The starting design is an antibody Fv modelled against a polymerase beta nucleotidyltransferase domain-containing protein from Candidatus Gottesmanbacteria. Its heavy chain meets a largely acidic patch of strands and loops, while its light chain rests against a helix.

Target: MVPISQEKIHDLCKKNDIAFLGVFGSAARDEYKGDSDVDLLVRYARPKGLFEHSGVALAFESLFGRKVDLVTDGALSKYIRTNVYRDLKPLYGKLQS

Starting design: VH: QVQLQQPGAELVKPGASVKLSCKASGYNFTSSRMHWVKQRPGRGLEWIGRINPRLLAAAYNEKFKSKATLQVDKPSSTAYMQLSSLTSEDSAVYYCARENRYKPDSLDYWGQGTTLTVSS VL: QAVVTQESALTTSPGETVTLTCRSSTGFGGAIHYINWVQEKPDHLFTGLIGGKNKKLPGVPARFSGSLIGDKAALTITGGQTEDEAIYFCALIGNFILVFGGGTKLTVL

Predicted complex (target, then binder):
């Protein structure tokens, strides 16, 4: 995945109470095709409602110039969780408590 | 040819649960999201939720969080919605609709709907 | 939380141009990626017409077009036909939300 300005990523994460943001899937493996979603894992420092979460996803789509799939850690299916963590590349923060 | 096949009708008793199906064909099932929509006469369309079959991740309208559970079976290209603790307010037509994420972004194909009747 | 408002009913005649409008109480930014127009014909027959913000879907007749005028979305039928008598829903779609308008019943006399 082509890097985006780290300052812009940090500002957006800070503005939206994000504790951790990472990229996974084809974008993280550098196997990205131009019409594929960018898969992002997010952990918020404070609970977010569905509208707020959708707004955050839109903000990252604007920043990356591509469609995103923004998922919280708890929403991941156990069937893909191991693969997500294996491919995960942090963009902001750390997964530690 | 993209098709979403739903059973025409289901008859169930109050208090029971039902699992409505939507079998997809004619496209790569995991490349699109699937929405579920409720229609009652005079009440328009209500969004229930959607599921991403690739990530097995669902999102729900808050009104339906405790009523509906969305699932998929990738091998059969089938989406499911389970409705629990049925009441007469759940009698409606339920649609599945495909969200195409590209060329252009749209709810482009709809199932014919399942008419659910919750009889007392 | 968004409320999507559409005309409840409109009447037109064959050959006339009619415009249906769609307005969101929260606007078309924030959580909204795109705007959809969907046609419902008798016996629960739903067909997508417009996707993205104003892009006609493949196979939709040329007389249908979508637009975003300021903060209002519109569906225009240029030279309407009797078969266009239907209910038209505007749908606002974000990454994790979908909100339907109340629908516009179009009568073609």
């Amino acid at each position: 995945m082509v890097p985006i300005s780290q300052e812009k990523i940090h500002d957006l994460c800070k503005k939206n109470d994000i504790a951790f943001l990472g990229v996974f899937g084809s974008a993280a493996r550098d196997e990205y095709k131009g019409d594929s979603d960018v898969d992002l894992l997010v952990r918020y420092a404070r609970p977010k409602g569905l509208f707020e979460h959708s707004g955050v996803a839109l903000a990252f789509e604007s920043l990356f110039g591509r469609k995103v799939d923004l998922v919280t850690d708890g929403a991941l299916s156990k069937y893909i969780r191991t693969n997500v963590y294996r491919d995960l590349k942090p963009l902001y923060g750390k997964l530690q408590s | 040819q993209v098709q979403l096949q739903q059973p025409g009708a289901e008859l169930v008793k109050p208090g029971a649960s039902v699992k409505l199906s939507c079998k997809a064909s004619g496209y790569n099932f995991t490349s699109s999201r699937m929405h579920w929509v409720k229609q009652r006469p005079g009440r328009g369309l209500e969004w229930i939720g959607r599921i991403n079959p690739r990530l097995l991740a669902a999102a729900y309208n808050e009104k339906f969080k405790s009523k509906a559970t969305l699932q998929v079976d990738k091998p059969s290209s089938t989406a499911y919605m389970q409705l629990s603790s049925l009441t007469s307010e759940d009698s409606a037509v339920y649609y599945c609709a495909r969200e195409n994420r590209y060329k252009p972004d749209s709810l482009d194909y709809w199932g014919q709907g399942t008419t659910l009747t919750v009889s007392s | 939380q968004a409320v999507v408002t559409q005309e409840s009913a409109l009447t037109t005649s064959p050959g006339e141009t009619v415009t249906l409008t769609c307005r969101s109480s929260t606007g078309f930014g924030g959580a909204i990626h795109y705007i959809n127009w969907v046609q419902e014909k008798p016996d629960h027959l739903f067909t997508g017409l417009i996707g993205g913000k104003n892009k006609k879907l493949p196979g939709v007749p040329a007389r249908f077009s979508g637009s975003l005028i300021g903060d209002k979305a519109a569906l225009t039928i240029t030279g309407g036909q009797t078969e266009d008598e239907a209910i038209y829903f505007c749908a606002l779609i974000g990454n994790f939300i979908l909100v339907f308008g109340g629908g516009t019943k179009l009568t073609v006399l």

Numbering runs sequentially along each chain, without an antibody scheme. Heavy Arg33, Asn52 and Arg54 converge on target Asp69, heavy CDR-H3 reaches target Asp37 and Lys67, and light CDR-L3 covers the target helix from Leu50 to Ala57. All structures and effects on binding here are computed, not measured. Each variant is built from and compared with the reference, the best design so far.

What happens when heavy Leu55Lys is paired with light Asn95Leu? The leucine lies against target Asp69 and Ile80, the asparagine against target Ala57.

Prediction: A large loss, with no reliable placement of the antibody. Either a charge beside target Ile80 or a less polar light loop could be responsible.

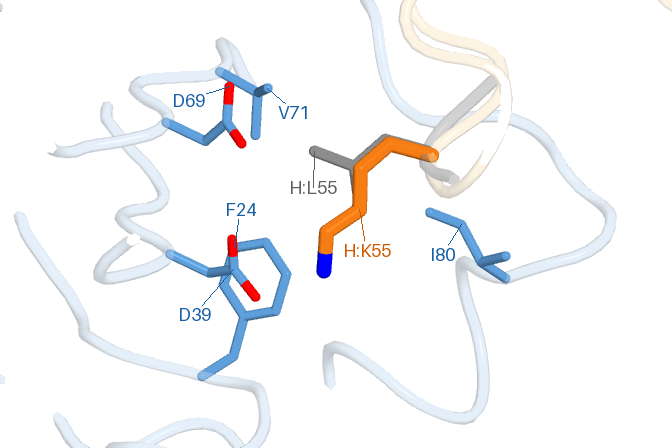
Heavy Leu55Lys overlaid on the reference pose, with the old side chain gray, the new one orange, and target residues including Asp69 and Ile80 blue. The close-ups each come from a single predicted structure, whose polar contacts are dashed; the text follows the consensus of the predictions, so the two can differ.

How does heavy Leu55Met fare alongside heavy Arg101Lys? The arginine forms salt bridges with target Asp37 and Glu61, leans on Lys67 and hydrogen-bonds to the Val68 backbone.

Prediction: The variant ranks far lower, and its pose is uncertain. Lysine keeps the charge but lacks arginine's broad hydrogen-bonding group, which may matter, though the methionine could also contribute.

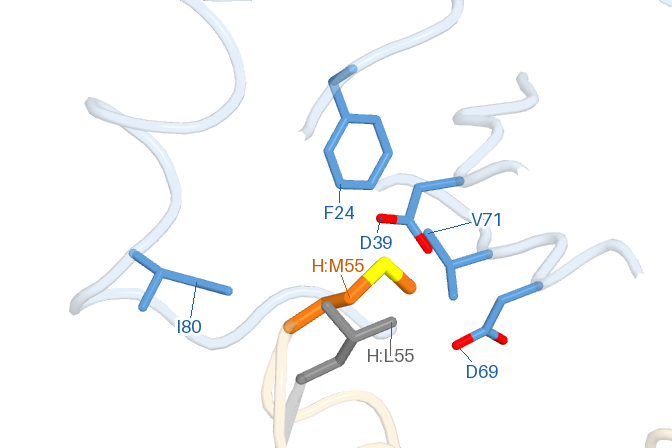
Heavy Leu55Met among target Phe24, Asp69 and Ile80.

What about heavy Arg54Gln with heavy Leu56Tyr? The arginine pairs with target Asp39 and Asp69, and the leucine touches target Ser77.

Prediction: The effect is negative, and no dependable pose emerges. Removing a positive charge from the acidic patch is a plausible cause, but the tyrosine's bulk cannot be excluded.

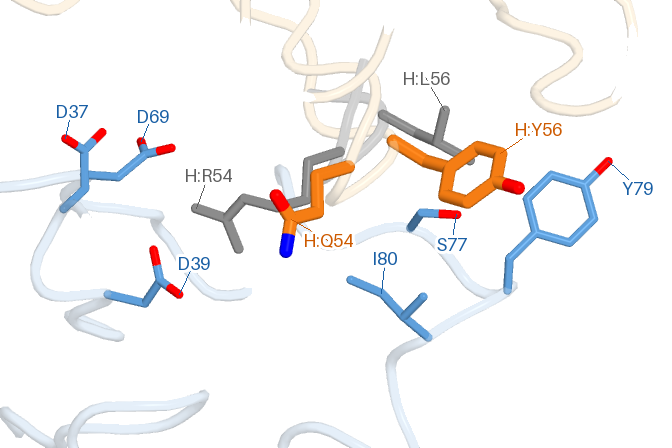
Heavy Arg54Gln and Leu56Tyr near target Asp39, Asp69 and Ser77.

Heavy Arg33 also forms a salt bridge with target Asp69. What does heavy Arg33Tyr do?

Prediction: The ranking is essentially unchanged, so the reference stays. Tyrosine hydrogen-bonds to target Asp69, suggesting that a neutral donor can serve here. Light Ala31 picks up target Phe51 and Ser54, while heavy Arg101 loses its bonds to target Glu61 and Val68.

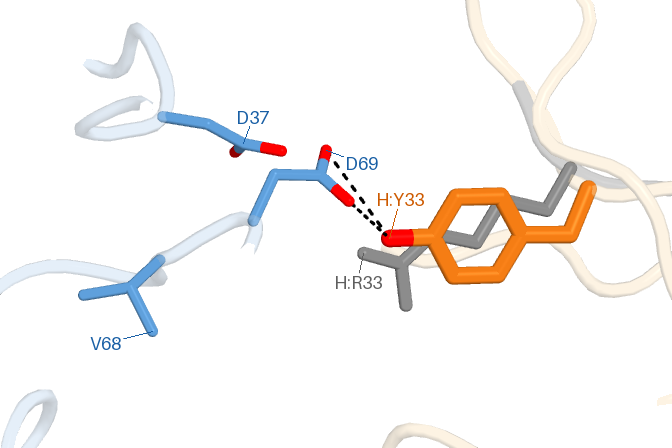
Heavy Arg33Tyr beside target Asp37, Val68 and Asp69.

What if heavy Arg101Tyr alone replaces the side chain bridging target Asp37 and Glu61?

Prediction: This swap is predicted to weaken binding greatly and leaves the pose unresolved. A rigid, neutral ring probably cannot reproduce arginine's reach and charge pairing.

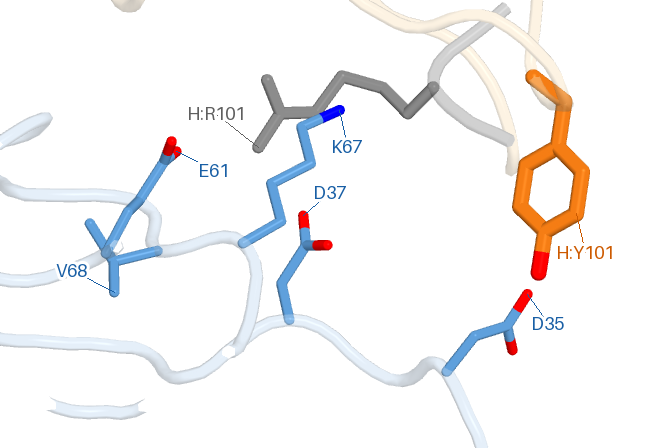
Heavy Arg101Tyr with target Asp37, Glu61 and Lys67.

How do heavy Tyr102Trp and light Phe96Trp do together? The tyrosine contacts target Asp35, Asp37 and Lys67, while the phenylalanine nestles among target Leu50, His53, Ser54 and Leu70.

Prediction: The variant ranks about level and is not kept. Heavy Trp102 retains only packing against target Asp35. Light Trp96 reaches target Val71 and Ala75 and hydrogen-bonds to His53 and the Leu70 backbone. Both sites seem to have room, though gains and losses may cancel.

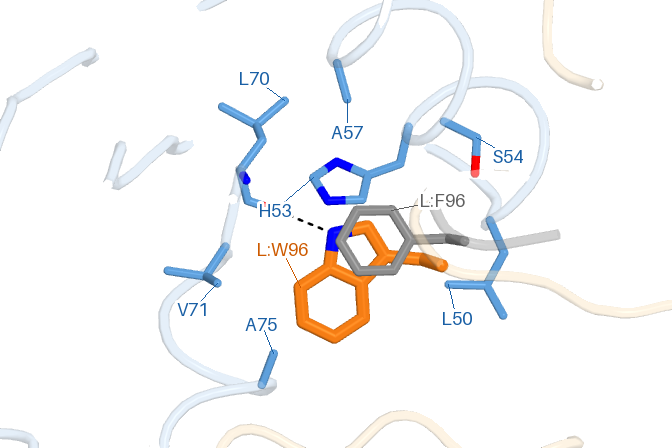
Light Phe96Trp among target His53, Leu70, Val71 and Ala75.

Heavy Asp105 makes a salt bridge to target Lys67. What follows from heavy Asp105Trp?

Prediction: The effect is strongly negative, with no trustworthy pose. The likely cause is the lost charge pair, the added bulk, or both.

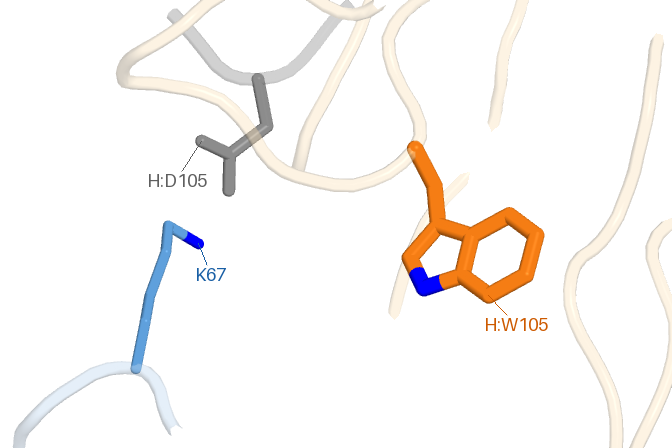
Heavy Asp105Trp overlaid on the reference pose beside target Lys67.

What comes of light Asn95His with light Ile97Phe? The original residues touch target Ala57 and Phe51, respectively.

Prediction: A large gain makes this variant the reference. Light His95 lies along target Ser54, Ala57 and Leu58 and hydrogen-bonds to Glu61, while light Phe97 covers target Phe51 and Ser54. Light Ala31 also meets target Phe51, and heavy Arg101 trades its bonds to target Glu61 and Val68 for a salt bridge with Asp69. Fuller coverage of the helix probably helps, but neither swap can be credited alone.

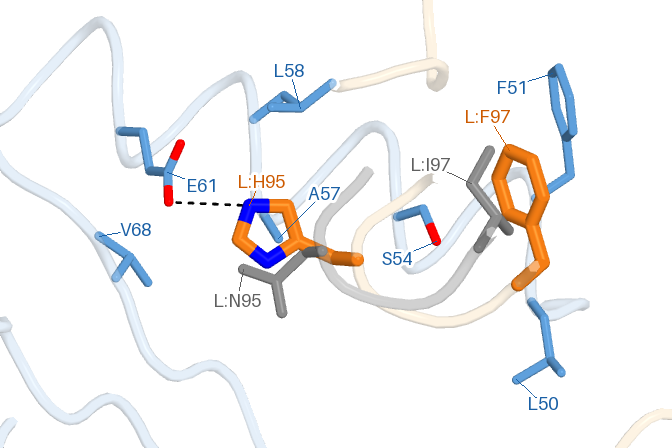
Light Asn95His and Ile97Phe along target Phe51, Ser54, Ala57, Leu58 and Glu61.

Heavy Leu107, in CDR-H3, has no consistent contact with the target. How does heavy Leu107Val compare?

Prediction: It ranks higher and is carried forward in the new reference. Valine makes no lasting contact either, so contacts do not explain the gain. An effect on how the loop sits is possible.

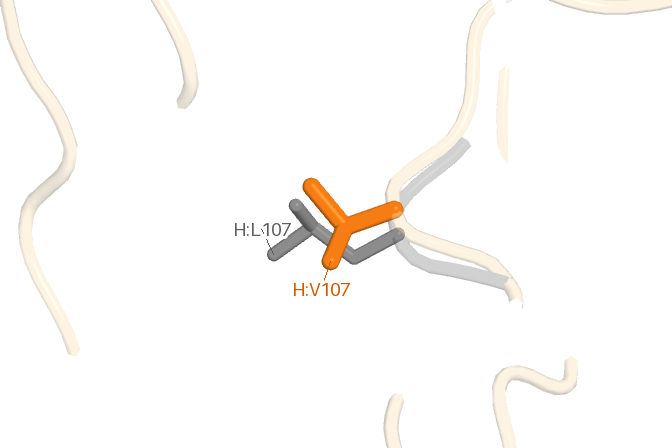
Heavy Leu107Val, with no target residue near enough to draw.

What is the effect of heavy Arg101Leu with light Ala31Leu? The arginine now engages target Asp37, Asp69 and Lys67, and the alanine rests on target Phe51 and Ser54.

Prediction: The pair is predicted to weaken binding sharply. Heavy Leu101 only grazes target Lys67, and light Leu31 keeps target Phe51 but not Ser54. The missing salt bridges are the likelier cause, given the earlier swaps at heavy Arg101.

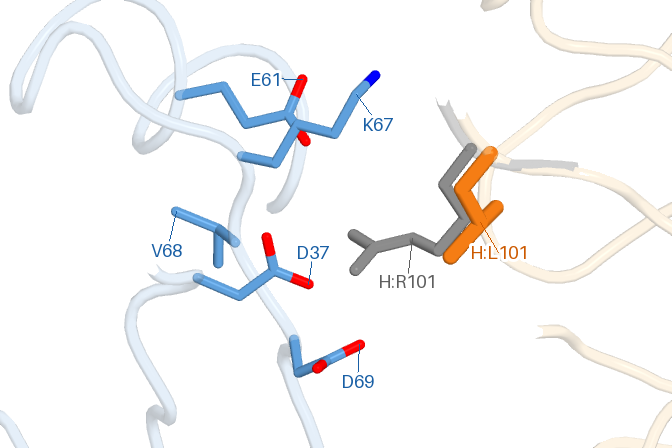
Heavy Arg101Leu near target Asp37, Lys67 and Asp69.

Heavy Leu56, in CDR-H2, sits against target Ser77. Where does heavy Leu56Thr rank?

Prediction: About even, and the reference stands. Threonine keeps that contact, and heavy Ala57 meets target Ala75. Leucine's larger nonpolar surface appears unnecessary.

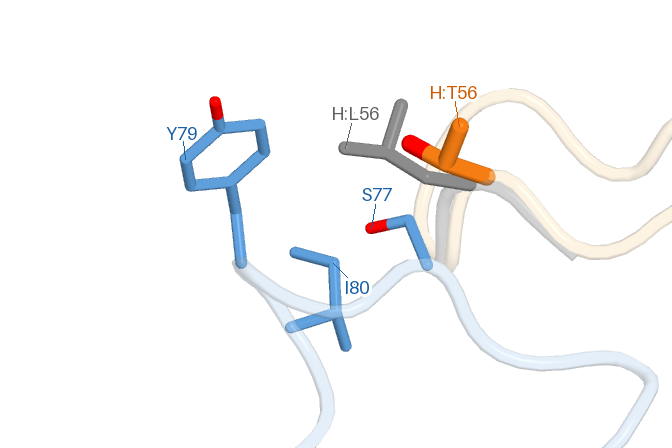
Heavy Leu56Thr beside target Ser77, Tyr79 and Ile80.

What does heavy Leu56Arg do to the same contact with target Ser77?

Prediction: The effect is neutral, so leucine stays. Arginine also rests on the serine, suggesting an exposed site that accepts varied chemistry.

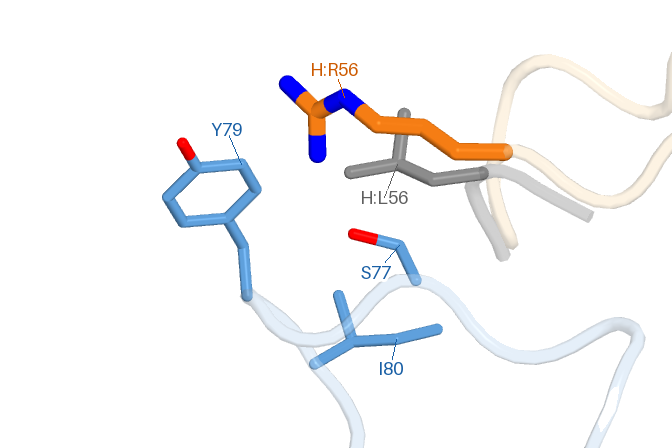
Heavy Leu56Arg beside target Ser77, Tyr79 and Ile80.

How does heavy Tyr102Arg fare with light Phe96Ser? The tyrosine now touches target Asp37 and Lys67, and the phenylalanine still fits between the target helix and Leu70.

Prediction: There is no appreciable change, and neither swap is kept. Heavy Arg102 forms salt bridges with target Asp35 and Asp37. Light Ser96 loses the ring's packing but keeps its backbone hydrogen bond to target Ser54, while light His95 shifts from target Leu58 and Glu61 to the Val68 and Leu70 backbones. New polar contacts may offset the lost packing.

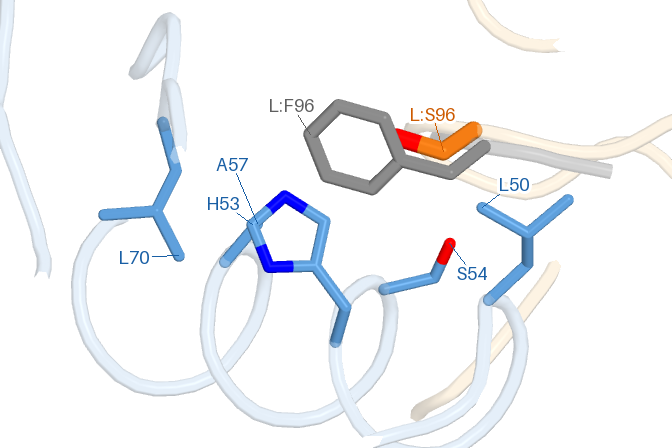
Light Phe96Ser among target Leu50, His53, Ser54 and Leu70.

What happens with heavy Ala58Thr and light Ile32Gly? The alanine just brushes target Ala75, and the isoleucine target Leu58.

Prediction: The variant ranks far lower. Both contacts remain faint, but light His33 moves from target Leu58 to Phe51, and light Ala31 leaves target Ser54. Glycine may loosen CDR-L1, although the threonine's part is unknown.

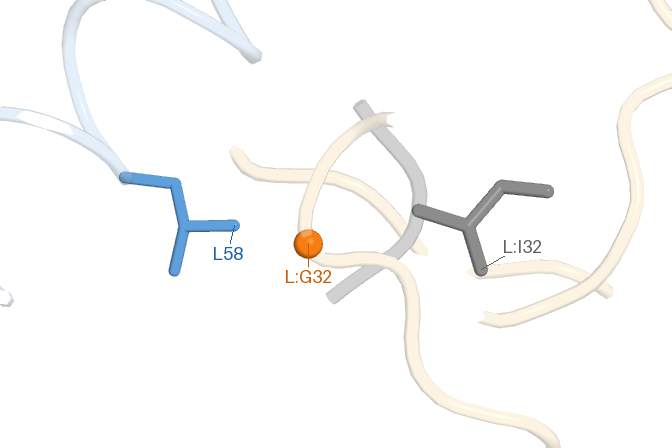
Light Ile32Gly near target Leu58, with the reference binder overlaid on the variant's pose.

What about heavy Arg101Glu with light Phe96Ala? The arginine pairs with target Asp37 and Asp69, and the phenylalanine contacts target Leu50, His53, Ser54 and Leu70.

Prediction: A loss. Heavy Glu101 holds no stable contact, plausibly because the target's aspartates repel it. Light Ala96 keeps only its backbone bond to target Ser54, and CDR-L1 contacts rearrange, so the cause may be shared.

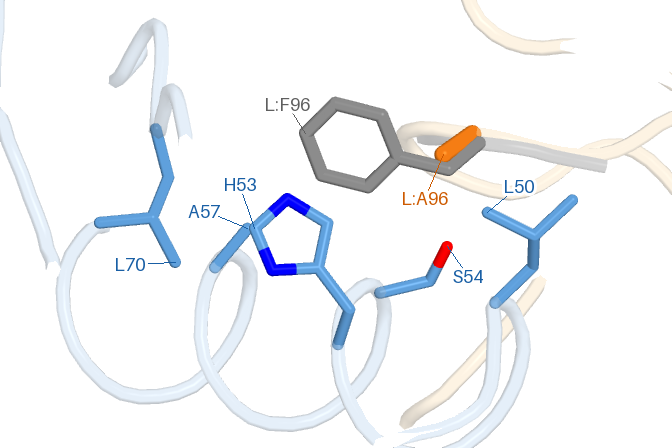
Light Phe96Ala among target Leu50, His53, Ser54 and Leu70.

The best design carries light Asn95His, light Ile97Phe and heavy Leu107Val. It ranks far higher than the start, and its interface is predicted with confidence.

Final design: VH: QVQLQQPGAELVKPGASVKLSCKASGYNFTSSRMHWVKQRPGRGLEWIGRINPRLLAAAYNEKFKSKATLQVDKPSSTAYMQLSSLTSEDSAVYYCARENRYKPDSVDYWGQGTTLTVSS VL: QAVVTQESALTTSPGETVTLTCRSSTGFGGAIHYINWVQEKPDHLFTGLIGGKNKKLPGVPARFSGSLIGDKAALTITGGQTEDEAIYFCALIGHFFLVFGGGTKLTVL

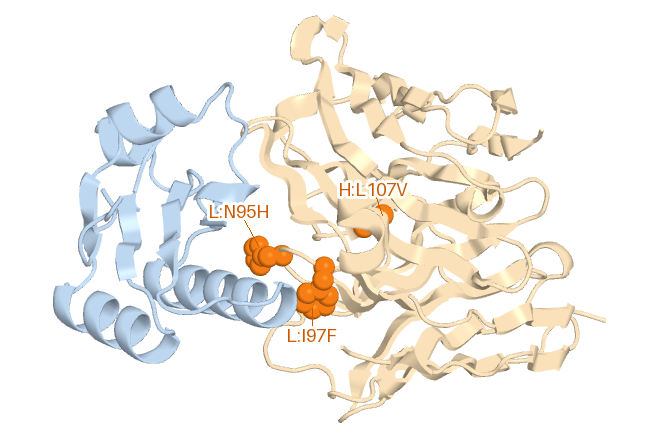
The final complex, with the target pale blue, the binder pale orange and side chains that differ from the start as orange spheres.

The predictions favor a binder that matches the target's charges while covering its helix. On the heavy chain, that means Arg101 against target Asp37 and Asp69, Asp105 against target Lys67, and probably Arg54 against target Asp39 and Asp69. On the light chain, they favor His95 and Phe97 together, a polar ring reaching target Glu61 and a nonpolar one against target Phe51. Away from the contact surface, valine is preferred to leucine at heavy 107.

There is latitude at heavy 56, and heavy 33 accepts tyrosine as a hydrogen-bond donor. Heavy 102 and light 96 tolerate change, at least in the pairs tried. The predictions argue against replacing heavy Arg101 or putting a bulky neutral residue at heavy 105. More tentatively, since the evidence comes from paired swaps, they favor leaving heavy Leu55, heavy Ala58 and light Ile32 alone.